# Side-chain swaps in a nanobody directed at THEM4

The target was the acyl-coenzyme A thioesterase THEM4 from a candidate-phyla bacterium, or possibly one domain of it. Its site comprised a helix end, nearby strands and adjoining loops, with hydrophobic residues flanked by charged ones.

Target sequence: MSTKRNSNCFACGKDNPIGLHLEVESRDGVARVEFTPTSRYEGYSGYTHGGIISTLLDEVMAWAAKSLGIKTMTAELAVRFKEPVPIDKPIKIEGKITDIRKKLLYGESRIYDEKNKVLATATGKLVGME

Starting nanobody: DVQLVESGGGVVQPGGSLRLSCVASGYTLSDFLMGWYRQAPGKEREKVAHITSDGFTFYADSAKGRFTISRDESKNTVYLQMNSLRPEDTAAYYCRAINLKEAASYWGQGTLVTVSS

Modelled complex:
């Protein structure tokens, strides 16, 4: 039923041996995390796999929703890959819930490099559960 | 400035009912996601219920079927009707107002609910 701190979540679960182990900070509908992709997460040589990028963008929206006290499941995720995300360079990922209409939460997220250049963006629809 | 004042707490027997009120001042409720939270001694604060600006409600599993969140915009007030109260509902109950656009929330000071024989 509820596995909170010992979850096997690929993104934030501390018990998943192949997970990202993200430590997301969130409050009042916004969330952020810093992450440095290693070669374990390569897609094309030297660059982070698009699936990992998508996972990062989705996770911060889910944490932003959790900070509002609402459990969610992602129903739609639309990702725009603007620039390659190099491995071994730190990135910042930020997400926010921008609106709630009935049970749907609308989110946005972005990935930035060290100089605050936007590397990727996402929008999402999250279904509120409880 | 935004302020939230809870009231309606007290001592009741198991099976009893209470209605909590949260009166907001400094703005209108229609701009906020409103919620009730509770914290029992030695436990973390947990969600009980939310009501969105368009009136949609969410409930924690522990509250479903027994508690009802509602609002009255003319009185700038959010309510929590608590029925079939159990000893495990004993906690301080807090009102929370969240403004999504500003990424800010406000909390009341709380009202105590004690359920015991």
């Amino acid at each position: 039923m509820s596995t909170k701190r010992n979850s096997n979540c690929f993104a934030c679960g501390k018990d998943n041996p192949i997970g990202l182990h993200l430590e997301v900070e969130s409050r009042d509908g916004v969330a952020r995390v810093e992450f440095t992709p290693t070669s374990r997460y390569e897609g094309y040589s030297g660059y982070t796999h698009g699936g990992i990028i998508s996972t990062l963008l989705d996770e911060v929206m889910a944490w932003a929703a959790k900070s509002l006290g609402i459990k969610t499941m992602t129903a739609e995720l639309a990702v725009r890959f603007k620039e390659p995300v190099p491995i071994d360079k730190p990135i910042k990922i930020e997400g926010k819930i921008t609106d709630i209409r009935k049970k749907l939460l609308y989110g946005e997220s972005r990935i930035y490099d060290e100089k605050n250049k936007v590397l990727a963006t996402a929008t999402g629809k999250l279904v509120g559960m409880e | 400035d935004v302020q939230l004042v809870e009231s309606g707490g007290g001592v009741v027997q198991p099976g009893g009912s209470l209605r909590l009120s949260c009166v907001a001042s400094g703005y209108t409720l229609s701009d906020f996601l409103m919620g009730w939270y509770r914290q029992a001694p030695g436990k973390e604060r947990e969600k009980v219920a939310h009501i969105t600006s368009d009136g949609f409600t969410f409930y924690a599993d522990s509250a479903k079927g027994r508690f009802t969140i509602s609002r009255d915009e003319s009185k700038n007030t959010v309510y929590l009707q608590m029925n079939s109260l159990r000893p495990e509902d004993t906690a301080a109950y807090y009102c929370r107002a969240i403004n999504l656009k500003e990424a800010a929330s406000y909390w009341g000071q709380g009202t105590l609910v004690t359920v015991s024989s």

All structures were computed, and each swap's effect was inferred from a model's assessment of the interface rather than measured. Numbering is sequential along each chain, not by an antibody convention.

Initially, binder Leu33, Ile98 and Leu100 surrounded target Leu68, binder Phe56 lay against target Lys102 and Lys103, and binder Arg96 paired with target Asp28. Each mutant was made from and compared with the incumbent, the best design so far. Swaps always refer to the binder.

## 1. Phe56→Pro, Ala103→Ser, Ser105→His

This mutant was predicted to bind far more weakly and could not be placed reliably. Proline removed a CDR2 ring from target Lys102 and Lys103, while histidine replaced a CDR3 serine hydrogen-bonded to target Asp28. Binder Ala103 had only grazed the target. No swap could be blamed individually.

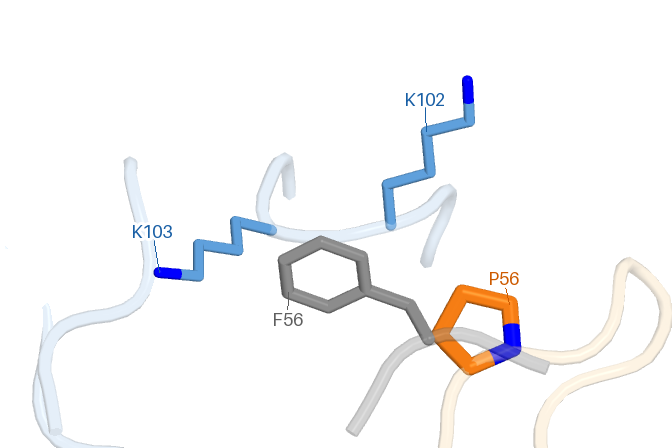
Phe56→Pro beside target Lys102 and Lys103, with the old side chain gray, the new one orange and target residues blue. Each close-up shows one of several predicted models, with close polar atoms joined by dashes; only those that persist from model to model count as bonds in the text.

## 2. Leu33→Asp, Phe56→Val, Tyr59→Met

Computed binding fell sharply, leaving no dependable pose. Aspartate put a charge where CDR1 had met hydrophobic target Leu68, and valine offered the target lysines less surface; either could have been costly. Binder Tyr59 had been peripheral.

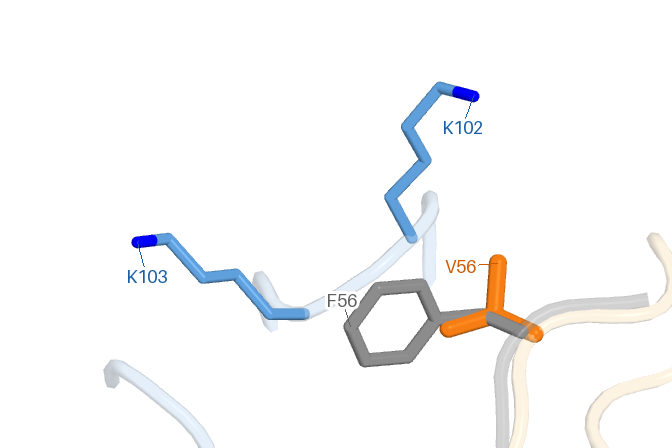
Phe56→Val, overlaid on the earlier pose, with target Lys102 and Lys103.

## 3. Phe56→Tyr, Leu100→Ile, Ala104→Val

These swaps were predicted to improve binding and were carried forward. Tyrosine preserved the contacts with target Lys102 and Lys103, whose long aliphatic stems suit an aromatic ring. In CDR3, isoleucine kept target Leu68 and Ile100 and exchanged Asp99 for Ile97 and Thr98, possibly fitting the strand better. Valine, like alanine, only brushed target Asp28. The individual contributions were not separated.

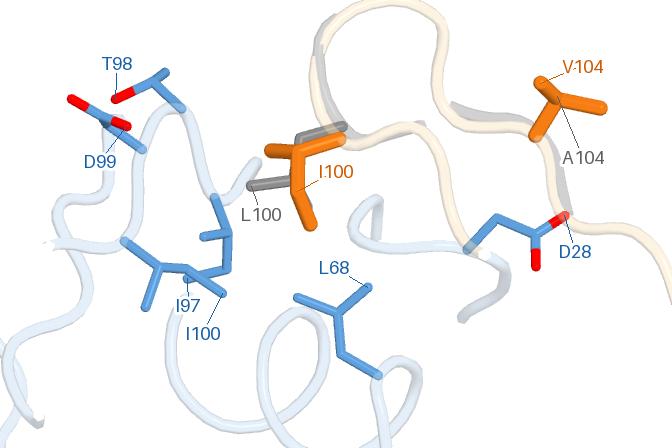
Leu100→Ile and Ala104→Val among target Asp28, Leu68 and Ile97 through Ile100.

## 4. Ile100→Lys

This swap alone was predicted to impair binding severely, and no convincing complex emerged. The isoleucine had nestled against target Leu68, Ile97, Thr98 and Ile100, a largely nonpolar patch that probably could not accommodate a charge.

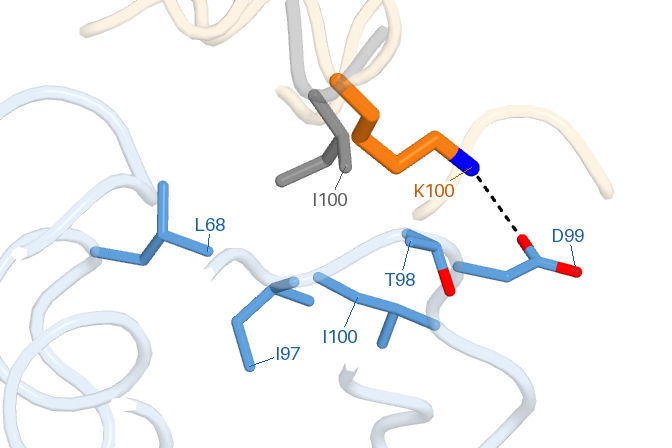
Ile100→Lys near target Leu68 and Ile97 through Ile100.

## 5. Phe32→Leu, Ser53→Met, Ile98→Val

Computed binding went up, and this mutant became the incumbent. CDR1 position 32 made no lasting contact before or after, methionine in CDR2 newly grazed target Asp99 and Ile100, and valine in CDR3 stayed on target Leu68. Binder Leu33 gained contact with target Leu68 and Ile100, and binder Thr52 with the latter, suggesting that the swaps together allowed closer hydrophobic packing.

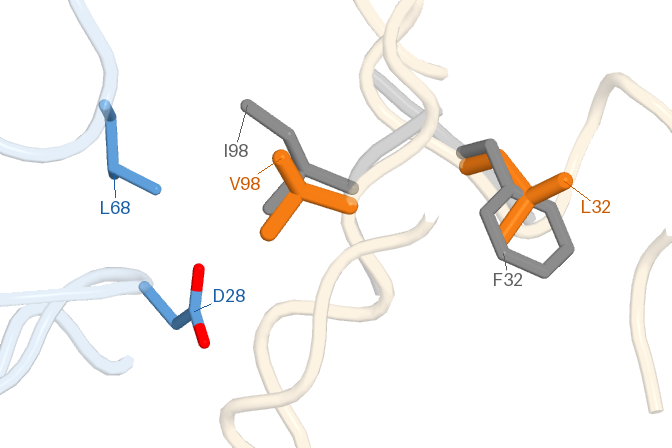
Ile98→Val and Phe32→Leu with target Asp28 and Leu68.

## 6. Tyr56→Arg, Tyr59→Asp, Lys101→Arg

A large drop in binding was predicted. Arg56 kept target Lys102 but lost Lys103, and may have been repelled by both. Asp59 gave up a marginal contact with target Glu130, and the CDR3 arginine lost its predecessor's backbone hydrogen bond with target Lys96.

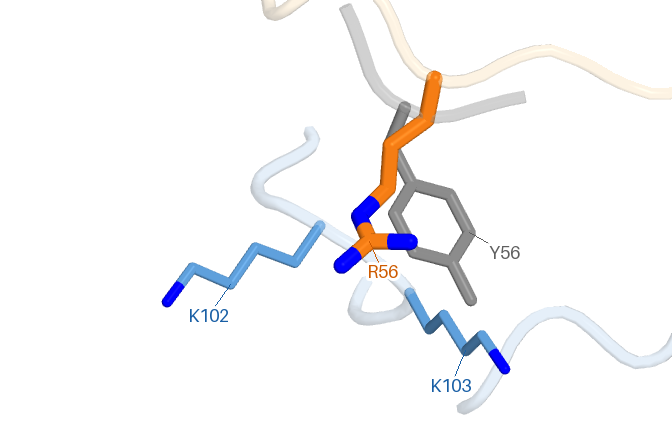
Tyr56→Arg next to target Lys102 and Lys103.

## 7. Asp54→Ser, Tyr59→Arg, Arg96→His

The model predicted much weaker binding. Histidine, shorter and mostly neutral, lost both the salt bridge to target Asp28 and the hydrogen bond to the Ser67 backbone. Ser54 in CDR2 dropped the bond to the target Lys102 backbone, while position 59 stayed marginal. Losing polar anchors in both loops plausibly explained the decline.

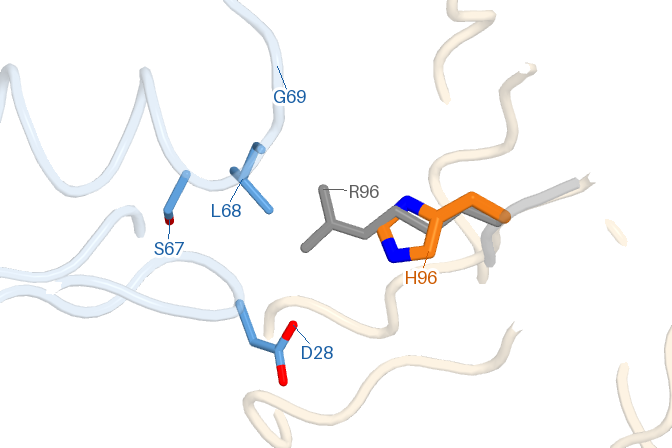
Arg96→His with target Asp28, Ser67, Leu68 and Gly69.

## 8. Thr52→Leu, Phe58→Trp, Glu102→Arg

Together, these were predicted to weaken binding greatly. In CDR2, leucine added target Lys102 to the Ile100 contact, but tryptophan retained only Glu130, losing target Ile70, Lys103 and Gly128. Binder position 102 stayed clear of the target. Binder Leu33 lost target Leu68 and Ile100, so the added bulk may have displaced the hydrophobic core.

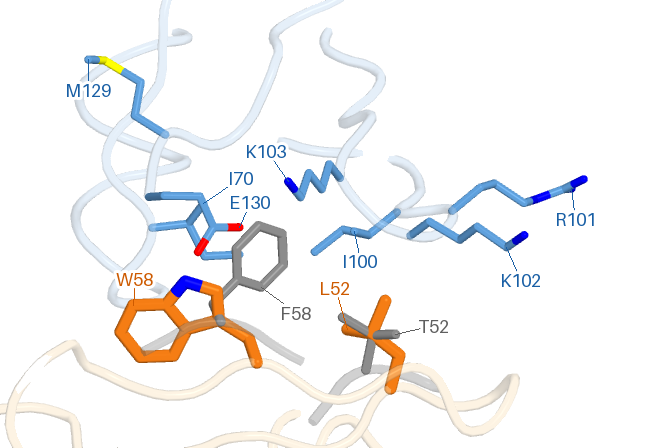
Phe58→Trp and Thr52→Leu with target Ile70, Ile100 through Lys103, Met129 and Glu130.

## 9. His50→Phe, Ala103→Trp, Ser105→Asn

Computed binding went down steeply. Tryptophan spread over target Asp28, Gly29, Val30 and Lys96 and hydrogen-bonded to the Ile97 backbone. However, CDR2 Phe50 and framework Tyr37 lacked the earlier bonds to the target Leu68 backbone, and Asn105 touched target Asp28 without bonding. The new peripheral contacts apparently did not compensate.

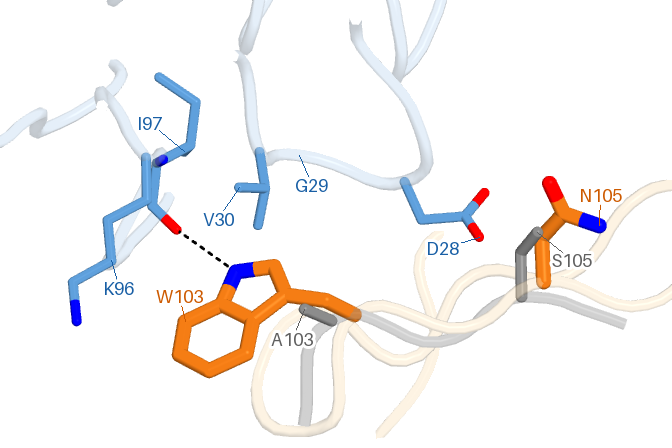
Ala103→Trp and Ser105→Asn beside target Asp28, Gly29, Val30, Lys96 and Ile97.

## 10. His50→Arg, Phe58→Trp, Ala103→Val

This combination was predicted to bind more weakly. Arginine bonded to the target Gly69 backbone instead of Leu68's, tryptophan again kept only target Glu130, and valine settled against target Asp28 and Val30. Binder Leu33 and Thr52 left target Ile100, and binder Tyr37 lost its hydrogen bond, which may have outweighed the gains.

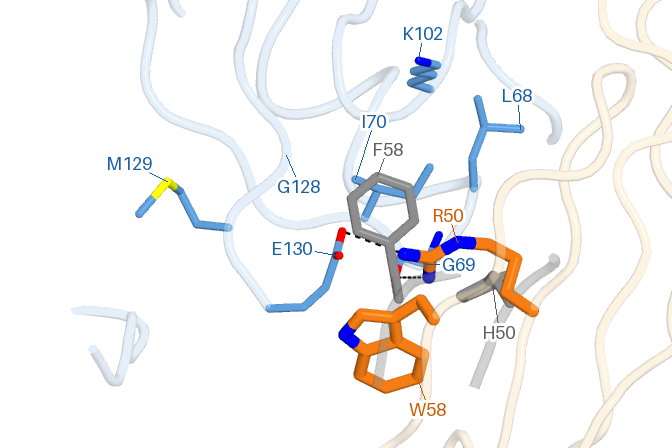
Phe58→Trp and His50→Arg near target Leu68 through Ile70, Lys102 and Gly128 through Glu130.

## 11. Asp31→Arg, Met53→Pro, Phe58→Trp

Predicted binding was essentially unchanged, and the incumbent stayed. CDR1 position 31 remained away from the interface, proline rested on target Ile100, and tryptophan traded the phenylalanine's packing for a hydrogen bond to the target Met129 backbone. Binder Asp54 gained packing on target Arg101 and Lys102, perhaps offsetting contacts lost by binder Leu33 and Tyr37.

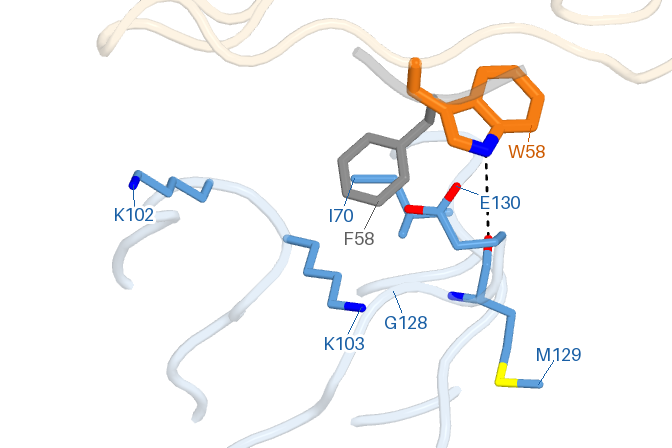
Phe58→Trp with target Ile70, Lys102, Lys103 and Gly128 through Glu130.

## 12. Phe58→Gly

Removing this side chain was predicted to strengthen binding, and the swap was retained. The ring had covered target Ile70, Lys103, Gly128 and Glu130; glycine scarcely reached Glu130. Binder His50 moved from target Leu68 and Gly69 onto Ile70. The contacts did not explain the gain, though glycine may have relieved crowding.

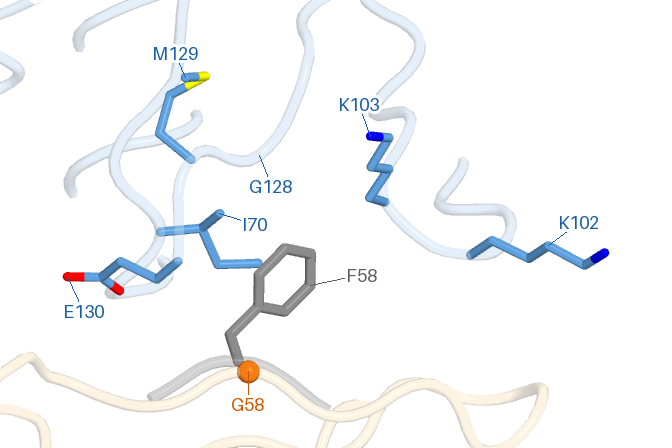
Phe58→Gly with target Ile70, Lys102, Lys103 and Gly128 through Glu130.

## 13. Thr52→Val, Asp54→Thr, Val98→Ile

Computed binding went down. Val52 and Ile98 preserved the contacts with target Ile100 and Leu68, respectively. Thr54 lost the aspartate's packing on target Arg101 and Lys102 and its bond to the Lys102 backbone, making it the likeliest cause, although it was not tested alone.

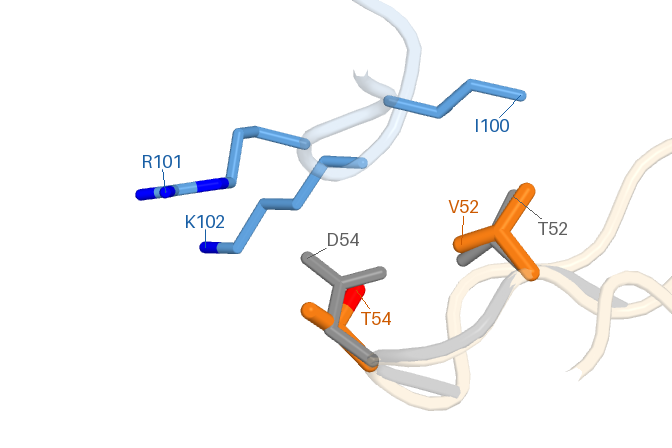
Thr52→Val and Asp54→Thr beside target Ile100, Arg101 and Lys102.

## 14. Leu33→Ser, Thr52→Phe, Val98→Ala

These swaps were predicted to impair binding heavily. Serine abandoned target Leu68 and Ile70, and alanine hardly reached Leu68. Phenylalanine extended from target Ile100 to Ile70 and Lys102, but binder His50 left Ile70. Stripping hydrophobic cover from target Leu68 probably cost more than the ring supplied.

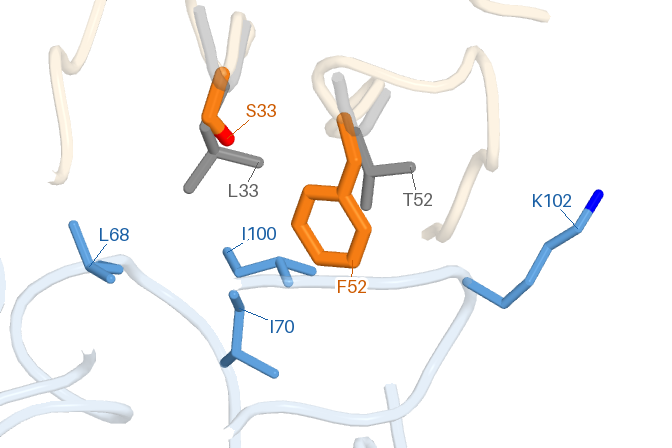
Thr52→Phe and Leu33→Ser with target Leu68, Ile70, Ile100 and Lys102.

## 15. Tyr56→Phe, Tyr59→Phe, Arg96→Lys

Though conservative, these swaps were predicted to weaken binding. Both phenylalanines reproduced the tyrosines' contacts. Lysine kept the salt bridge to target Asp28 but lost the bond to the Ser67 backbone, suggesting that arginine's branched guanidinium group was better able to serve both.

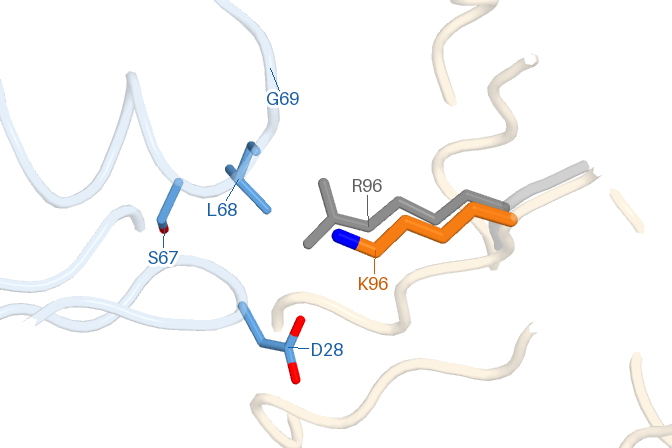
Arg96→Lys with target Asp28, Ser67, Leu68 and Gly69.

## 16. Leu33→Thr, Ile100→Leu, Ser105→Asp

Computed binding dropped steeply, and the pose was uncertain. Threonine shortened the side chain covering target Leu68 and Ile70, and aspartate brought a like charge toward target Asp28. Both seemed likelier causes than binder Leu100, which the starting design had accommodated.

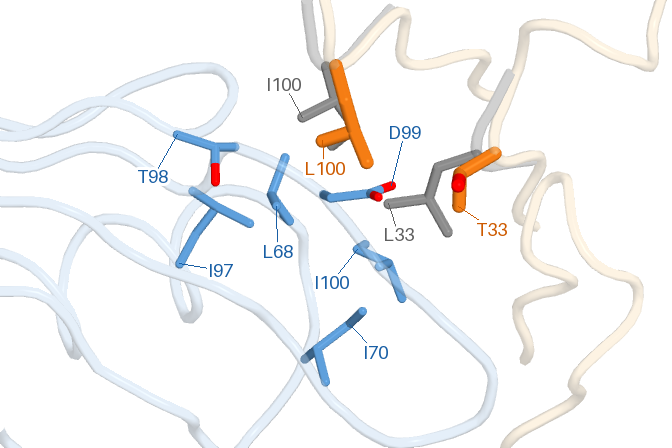
Ile100→Leu and Leu33→Thr, overlaid on the earlier pose, with target Leu68, Ile70 and Ile97 through Ile100.

## 17. Asp54→Tyr

This single swap was predicted to impair binding. Tyrosine lay against target Ile100 and Arg101 but lost Lys102, including the backbone hydrogen bond. Binder Tyr37 also lost its bond, and binder Met53 left target Ile100. A small acidic residue appeared better suited to this basic loop.

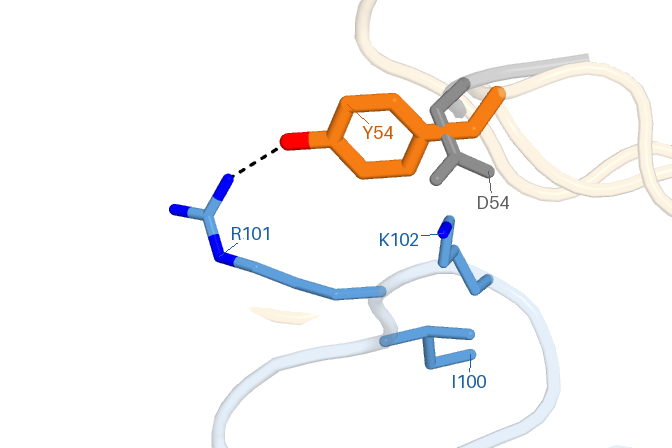
Asp54→Tyr beside target Ile100, Arg101 and Lys102.

## 18. His50→Gln, Thr52→Met, Gly58→Lys

The mutant was predicted to bind more weakly. Glutamine exchanged packing on target Ile70 for a bond to the Leu68 backbone, while binder Tyr37 lost its own bond there. Methionine added target Ile70 to Ile100, and lysine only skimmed target Ile70 and Gly128 through Glu130. The longer CDR2 side chains may have unsettled the fit.

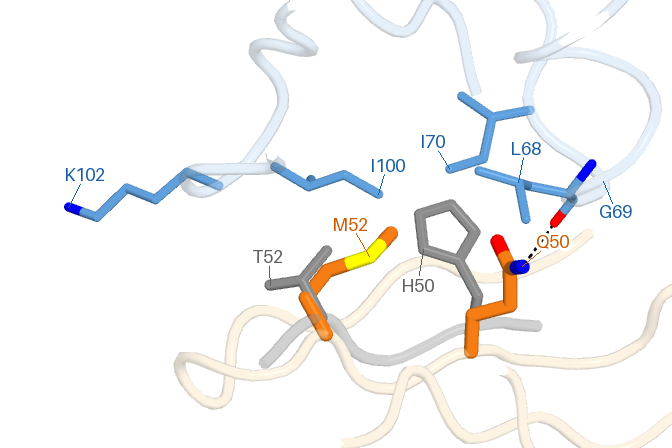
Thr52→Met and His50→Gln with target Leu68, Gly69, Ile70, Ile100 and Lys102.

## The best design and the target's preferences

Mutant 12 was the best overall, with a confidently modelled interface and far tighter predicted binding than the start. It carried Phe32→Leu, Ser53→Met, Phe56→Tyr, Phe58→Gly, Ile98→Val, Leu100→Ile and Ala104→Val.

Final nanobody: DVQLVESGGGVVQPGGSLRLSCVASGYTLSDLLMGWYRQAPGKEREKVAHITMDGYTGYADSAKGRFTISRDESKNTVYLQMNSLRPEDTAAYYCRAVNIKEAVSYWGQGTLVTVSS

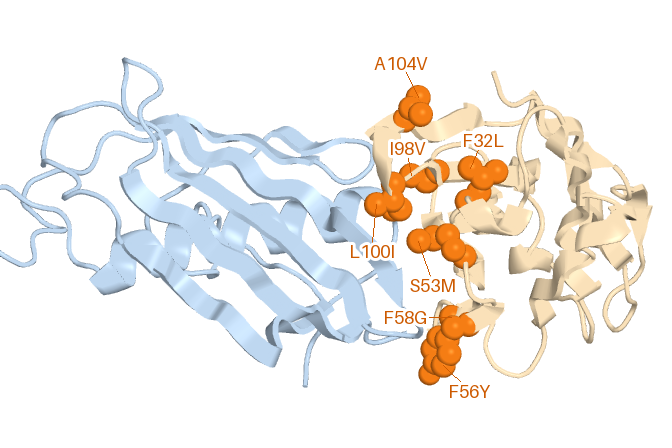
The final complex, with the target pale blue, the binder pale orange and side chains differing from the start as orange spheres.

The predictions favored a hydrophobic core, with binder Leu33, Val98 and Ile100 around target Leu68, binder His50 on target Ile70, and binder Thr52 and Met53 on target Ile100. Around it, they favored binder Arg96 linking target Asp28 and Ser67, Ser105 bonding to target Asp28, and Asp54 and aromatic Tyr56 meeting the target's basic loop. Framework Tyr37 and Lys47, never varied, bonded to the target backbone at Leu68 and Gly69, and Lys47 also paired with target Glu130. Binder position 58 did best with no side chain.

The predictions disfavored lysine at binder position 100 and tyrosine at 54. On the less direct evidence of combined swaps, they also argued against small or polar residues at 33, bulk at 52, nonaromatic residues at 56, and replacing Arg96 or His50. New peripheral contacts were generally not worth disturbing the core or its backbone hydrogen bonds.